Side-chain substitutions in a minibinder against LptE

The binder covers a largely helical surface of the LPS assembly lipoprotein LptE from Hymenobacter, together with adjoining loops and the end of the target chain. It is an 84-residue minibinder that approaches mainly through its first and third helices. All structures and effects on binding are computed, and none has been tested experimentally.

Target sequence: MSIATFQNNSSNGPSALSQQFTEDFKDYFQRNTPLKMQQRDGDLQLEGEIIAYDFAPAAIQREGNVDQAGVNRLTIQVRVKFINTKDDTQSFEQTFQSNGDFPASQSIVTINSDPSSIRKITTNIITDVFNKSVANW

Starting binder: SNLSDEFFVDLFTRFAKKYFKRRGIDVSDERIERLARESVERVAEEEADNPEDPEPYADDLKGFQGYLNRKRDKMLAVLEKILQ

Folding the sequences together gives this model.
Amino acid sequence: MSIATFQNNSSNGPSALSQQFTEDFKDYFQRNTPLKMQQRDGDLQLEGEIIAYDFAPAAIQREGNVDQAGVNRLTIQVRVKFINTKDDTQSFEQTFQSNGDFPASQSIVTINSDPSSIRKITTNIITDVFNKSVANW
Amino acid sequence: SNLSDEFFVDLFTRFAKKYFKRRGIDVSDERIERLARESVERVAEEEADNPEDPEPYADDLKGFQGYLNRKRDKMLAVLEKILQ
Repeated sequence: MSIATFQNNSSNGPSALSQQFTEDFKDYFQRNTPLKMQQRDGDLQLEGEIIAYDFAPAAIQREGNVDQAGVNRLTIQVRVKFINTKDDTQSFEQTFQSNGDFPASQSIVTINSDPSSIRKITTNIITDVFNKSVANW
Repeated sequence: SNLSDEFFVDLFTRFAKKYFKRRGIDVSDERIERLARESVERVAEEEADNPEDPEPYADDLKGFQGYLNRKRDKMLAVLEKILQ
């Protein structure tokens, strides 16, 4: 199995996003499969890119009788290409998305400085990719 | 390496959400997560209480997928039993 670096082509997010996502992605697949990892040209190939990193108000929530945005939503989208060279019927190219909600008082600067807040969202994406590629469920 | 119960809970929960949606069963995500966790835990307990041959898998994708599919089928059977 070979896993390429996921470049951040979203124009947003912290400078470490590509490296953090790629490392977490590789670590998850390495820990949760018996497959040998190699740098290139594995029998199974995973590649892609981060295509969206959007932070915006999710909805207006009432607090008391005052309308205000209660949460902001961070949405991350990743395009993933999976190639099974032994069974191409399992190969796919798909966009995966997940989001997380943050208090309206929390700035994107604070979120970008907190790897654990971002990892909560990216772990959902990584697990979804694993489910579709390796587990094929 | 040994796959944890939490790995199977996460993987099976995502499967169960698709399973209920495809069958038109209206169950909340929170409920699905609880059912999936219980199903994983019951299968793990049954395997610990009744150890047969280890569930071997090959170091290739096809063998590993076979192992995962057998685990899914056990967990799904327990899930359906809980829903009765």

Each step modifies the parent sequence, the best design so far. Target residues are marked as such, and all others belong to the binder.

Step 1 is F7->Y/Q65->N/R72->M. In helix 1, F7 rests against target Y28, N32 and F130. In helix 3, Q65 hydrogen-bonds to target Q90 and the V134 backbone, and R72 lies against target W137. Edited this way, the binder is predicted to bind far less strongly. It cannot be placed reliably, so the new contacts are unknown and no single substitution can be blamed.

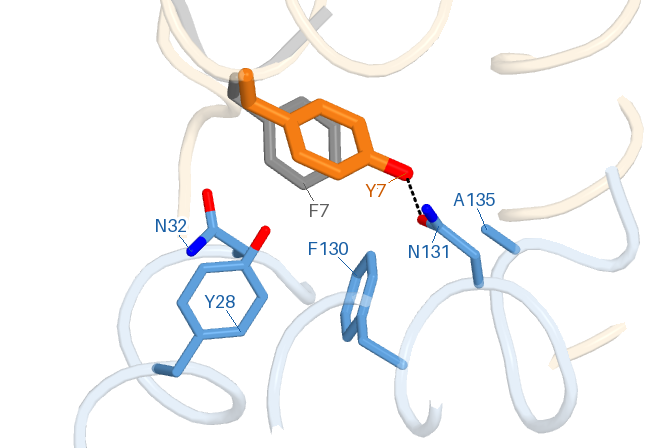
F7->Y near target Y28, N32 and F130, with the old side chain gray, the new one orange and target residues blue. Only one of the repeated predictions is pictured each time, with dashes for its possible hydrogen bonds; the text goes by what most predictions agree on, which may be fewer bonds.

Step 2 is R14->K/N69->Q. R14, in helix 1, hydrogen-bonds to target N124, touches target T127 and forms a salt bridge with target D128. N69, in helix 3, hydrogen-bonds to target W137. In silico, affinity improves, and the variant becomes the parent sequence. K14 preserves the arginine's interactions, while Q69 only grazes target N136 and W137. L61 gains contact with target L35, and M75 with target W137, so the benefit may come from a small shift in fit.

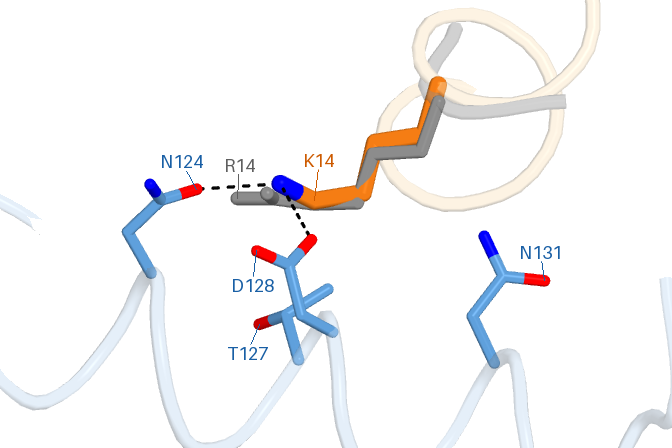
R14->K beside target N124, T127 and D128.

Step 3 is D59->S/R72->Y. D59, in a loop, brushes target P34 and L35, and R72 lies against target W137. After these substitutions, the binder is predicted to bind much more loosely. S59 and Y72 keep the same partners, leaving the loss unexplained by contacts, although arginine's charge may suit the tryptophan better than a second ring does.

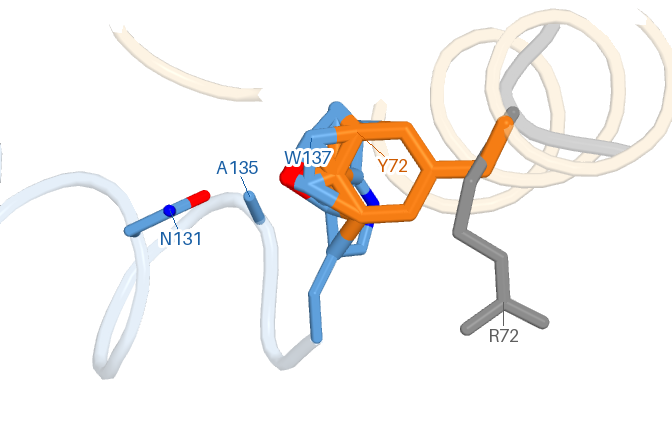
R72->Y near target A135 and W137.

Step 4 is Y57->I/A58->I, at two loop positions that lightly touch target P34. The edited binder is expected to bind about as strongly, and the parent sequence is retained. I57 has no lasting target contact and I58 remains marginal, suggesting that branched hydrocarbon finds little to grip here.

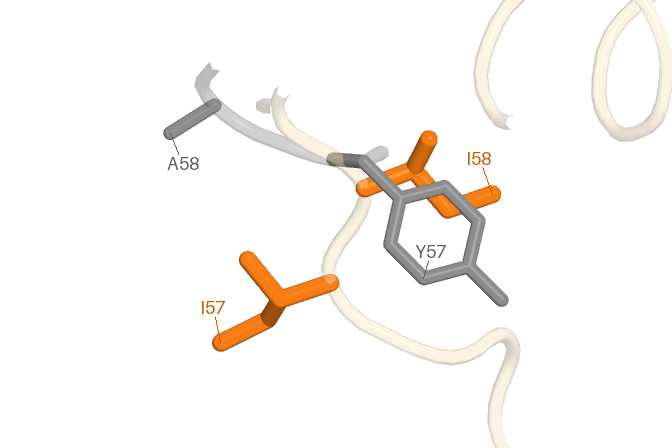
Y57->I/A58->I, with the old binder laid onto the new pose and no target residue near enough to draw.

Step 5 is F12->P/K14->Q/L68->V. F12 and L68 meet target W137 from helices 1 and 3, with L68 also touching target A135. K14 engages target N124, T127 and D128. Computed affinity declines sharply. P12 and V68 still reach the tryptophan, but Q14 touches only target T127, and K18 loses its hydrogen bond to the target W137 backbone. New polar contacts with target R31 and N32 do not compensate. The missing salt bridge and a helix-disrupting proline are both plausible causes.

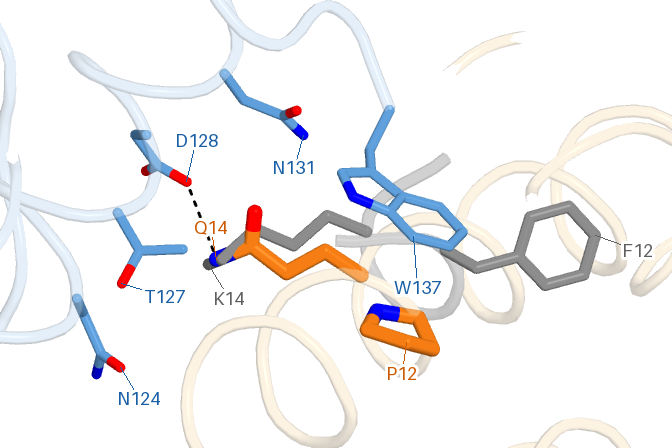
F12->P/K14->Q with target N124, T127, D128 and W137.

Step 6 is L3->T/L11->M/K14->Y. L3, in the N-terminal loop, touches target N32, and L11, in helix 1, sits against target F130, N131 and W137. K14 holds its polar contacts with target N124 and D128. With these changes, the binder is expected to bind far more loosely. M11 keeps the leucine's partners, but T3 disengages, and Y14 merely leans on target D128. Losing the positive charge again probably contributes.

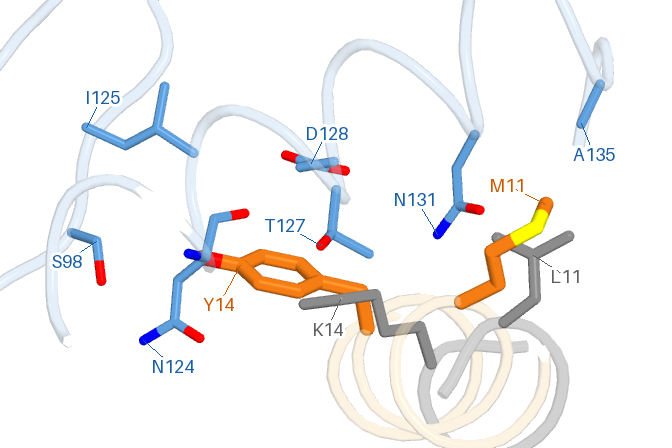
L11->M/K14->Y near target N124, T127, D128 and N131.

Step 7 is N2->R/L3->P. N2 has no persistent target contact, and L3 touches target N32. So edited, the binder is predicted to bind more strongly, and both substitutions are carried forward. R2 skims target R31 and P3 stays against target N32. F8 gains contact with target W137, while L11 loses target F130. Proline may stiffen the loop in a useful shape, though its effect is not isolated.

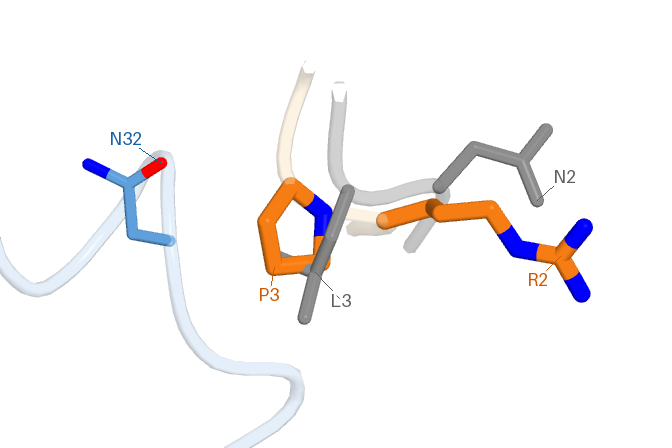
N2->R/L3->P beside target N32.

Step 8 is R2->K/F8->W/F12->I. R2 skims target R31, and both helix 1 phenylalanines rest against target W137. In silico, affinity falls far below that of the parent sequence. K2 behaves like the arginine, but W8 hardly reaches the tryptophan and I12 loses it. The hydrogen bonds from K18 and the L68 backbone to target W137 also disappear. The enclosure around this residue seems sensitive to side-chain shape.

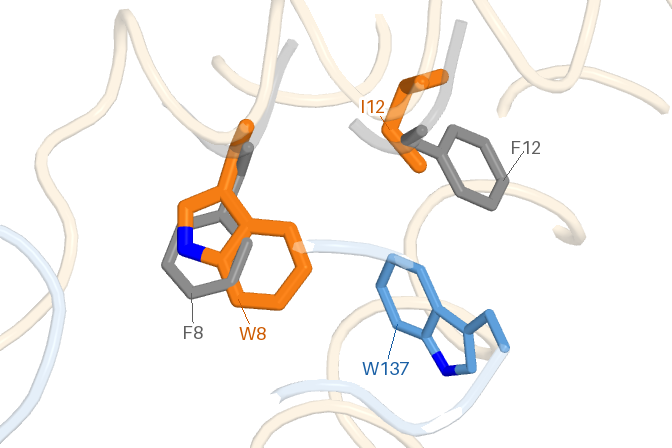
F8->W/F12->I around target W137.

Step 9 is S1->L/L68->I. S1 shares a backbone hydrogen bond with target T33, while L68 touches target A135 and W137 and bonds to the latter through its backbone. After this change, the binder is predicted to bind more loosely. L1 spreads over target R31, T33 and P34, and I68 keeps its packing, but both hydrogen bonds are lost and Y57 leaves target P34. The added nonpolar contact apparently cannot replace them.

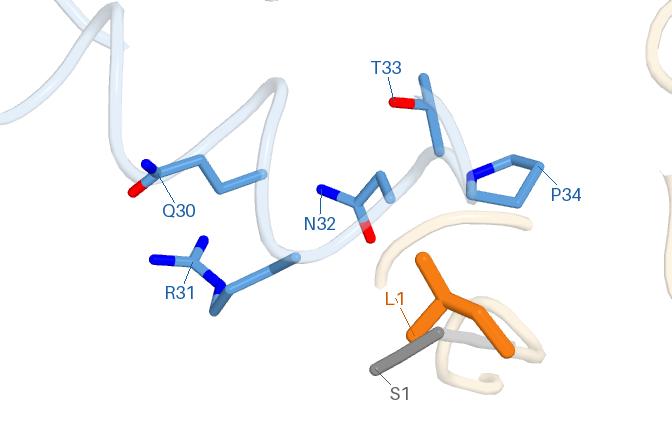
S1->L beside target R31, T33 and P34.

Step 10 is R2->D/P3->N, replacing the light contact with target R31 and the proline against target N32. The edited binder is expected to bind less strongly. D2 finds no stable partner despite the nearby target arginine, and N3 only grazes target N32. A more flexible loop may sit less snugly.

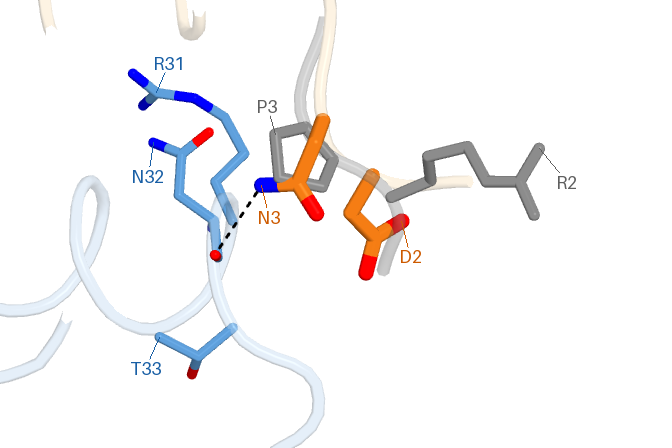
R2->D/P3->N near target R31, N32 and T33.

Step 11 is P3->S/Q65->M. P3 touches target N32, and Q65 hydrogen-bonds to target Q90 and the V134 backbone. Modeled affinity drops steeply. S3 disengages, and M65 makes only glancing contacts with target N84, Q90, S133, V134 and N136. Methionine has roughly glutamine's reach but lacks its amide, which probably matters in this polar patch.

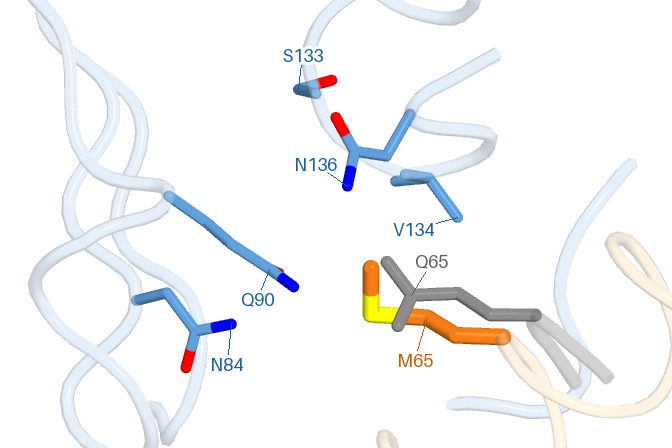
Q65->M among target N84, Q90, S133, V134 and N136.

Step 12 is F7->T/K14->R/Y57->L. F7 lies against target Y28, N32 and F130, K14 engages target N124, T127 and D128, and Y57 touches target P34. After these substitutions, the binder is expected to bind more tightly, and it becomes the parent sequence. T7 gives up the aromatic contacts but hydrogen-bonds to target N32, and L11 regains target F130. R14 and L57 keep their predecessors' partners. The new hydrogen bond may help, but the credit cannot be divided.

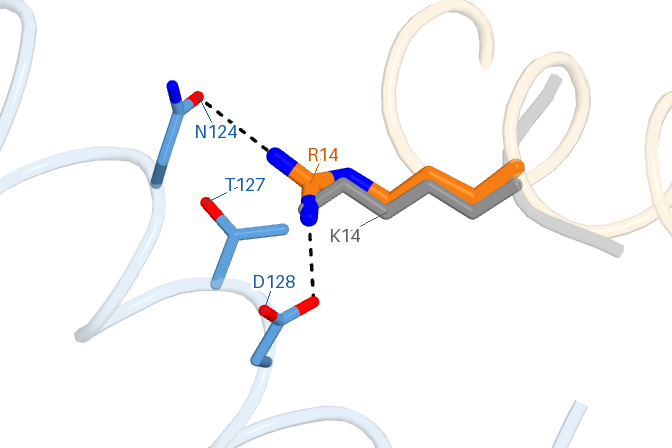
K14->R beside target N124, T127 and D128.

Step 13 is F8->V/K18->E. F8 rests against target W137, and K18, farther along helix 1, hydrogen-bonds to that residue's backbone. With this edit, the binder is predicted to bind much less strongly. Neither new residue holds a target contact. Valine is probably too short, and glutamate cannot donate the hydrogen bond that lysine does.

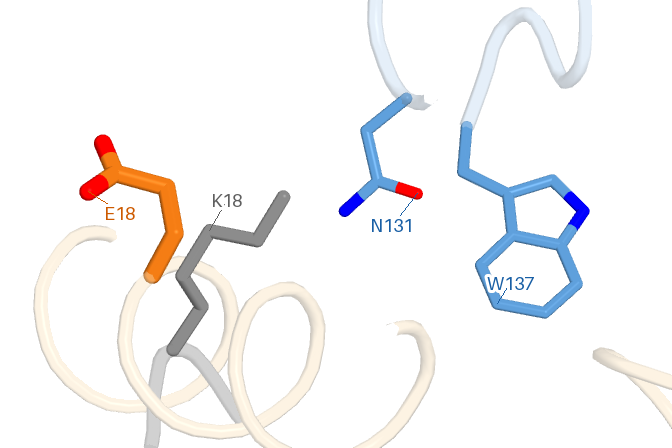
K18->E near target N131 and W137.

Step 14 is L11->T/R14->L/R72->F. L11 touches target F130, N131 and W137, R14 bonds to target N124 and D128, and R72 lies against target W137. In silico, affinity declines greatly. T11 keeps its neighbors and adds a backbone hydrogen bond to target N131, and F72 still meets the tryptophan. L14, however, makes neither polar interaction, and K18 abandons target W137 for target D128. Covering the acid with lysine in this way seems to cost another anchor.

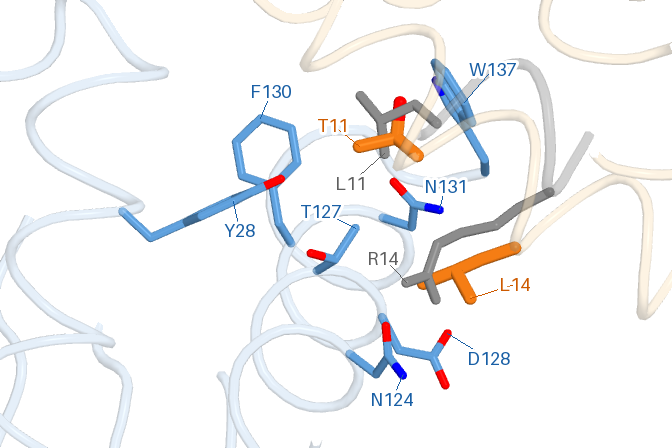
L11->T/R14->L among target N124, T127, D128, F130, N131 and W137.

Step 15 is F12->L/D60->G. F12 rests against target W137, and D60, in the loop before helix 3, brushes target L35. After this edit, the binder is predicted to bind about as before, and the parent sequence stays. Both positions keep their contacts, although M75 loses target W137. An aromatic ring appears dispensable at position 12, with leucine a workable shape.

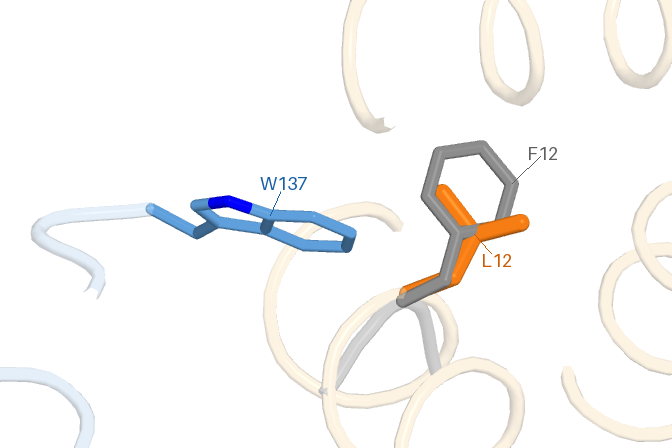
F12->L beside target W137.

Step 16 is P3->L/K18->R. P3 touches target N32, and K18 hydrogen-bonds to the target W137 backbone. The edited binder is expected to bind less strongly. Both contacts survive, but S1 loses its hydrogen bond to target T33 and L57 leaves target P34. This fits a role for proline in positioning the N-terminus, though R18 may also contribute.

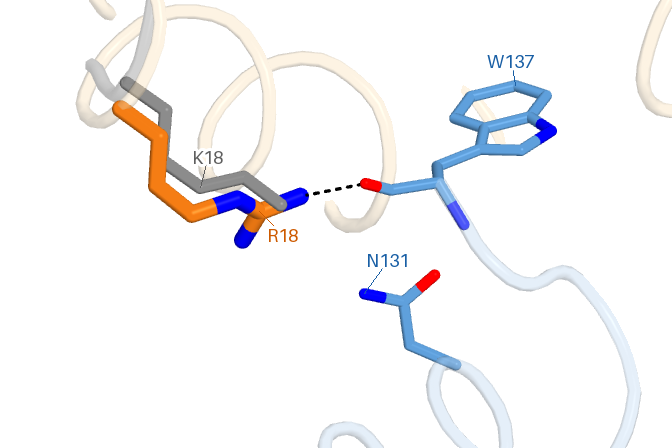
K18->R near target N131 and W137.

The best design overall comes from step 12. It carries N2->R/L3->P/F7->T/Y57->L/N69->Q, with position 14 back at arginine. Its interface is modeled with confidence, and it is predicted to bind far more strongly than the starting binder.

Final binder: SRPSDETFVDLFTRFAKKYFKRRGIDVSDERIERLARESVERVAEEEADNPEDPEPLADDLKGFQGYLQRKRDKMLAVLEKILQ

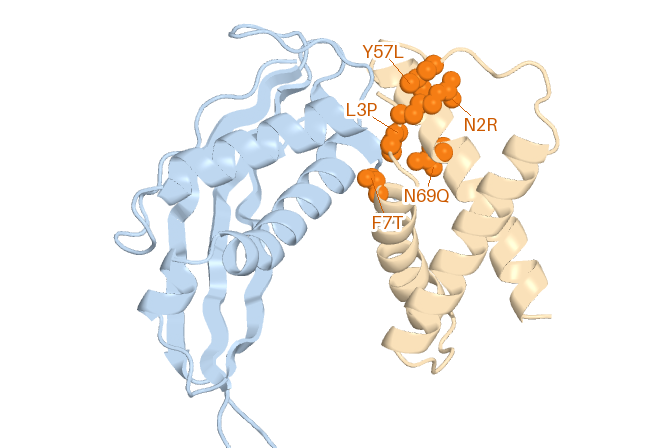
The final complex, with the target pale blue, the binder pale orange and side chains that differ from the start as orange spheres.

The predictions favor enclosing target W137 with F8, L11, F15, L68, M75 and phenylalanine or leucine at position 12, alongside R72 and a hydrogen bond from K18. They favor arginine or lysine at position 14 for target N124 and D128, with D10 bonding to target T127. In helix 3, L61 and F64 cover nonpolar surface around target V134, Q65 bonds to target Q90 and the V134 backbone, and Q69 reaches the target A135 backbone. Near target N32 and T33, the favored combination is S1, P3 and T7, while positions 57, 58 and 60 appear more tolerant.

Because substitutions were always combined, individual preferences remain inferences. The predictions argue against a neutral residue at position 14, an acid at 18, beta-branched residues at 8, 12 or 68, and replacing P3, Q65 or R72.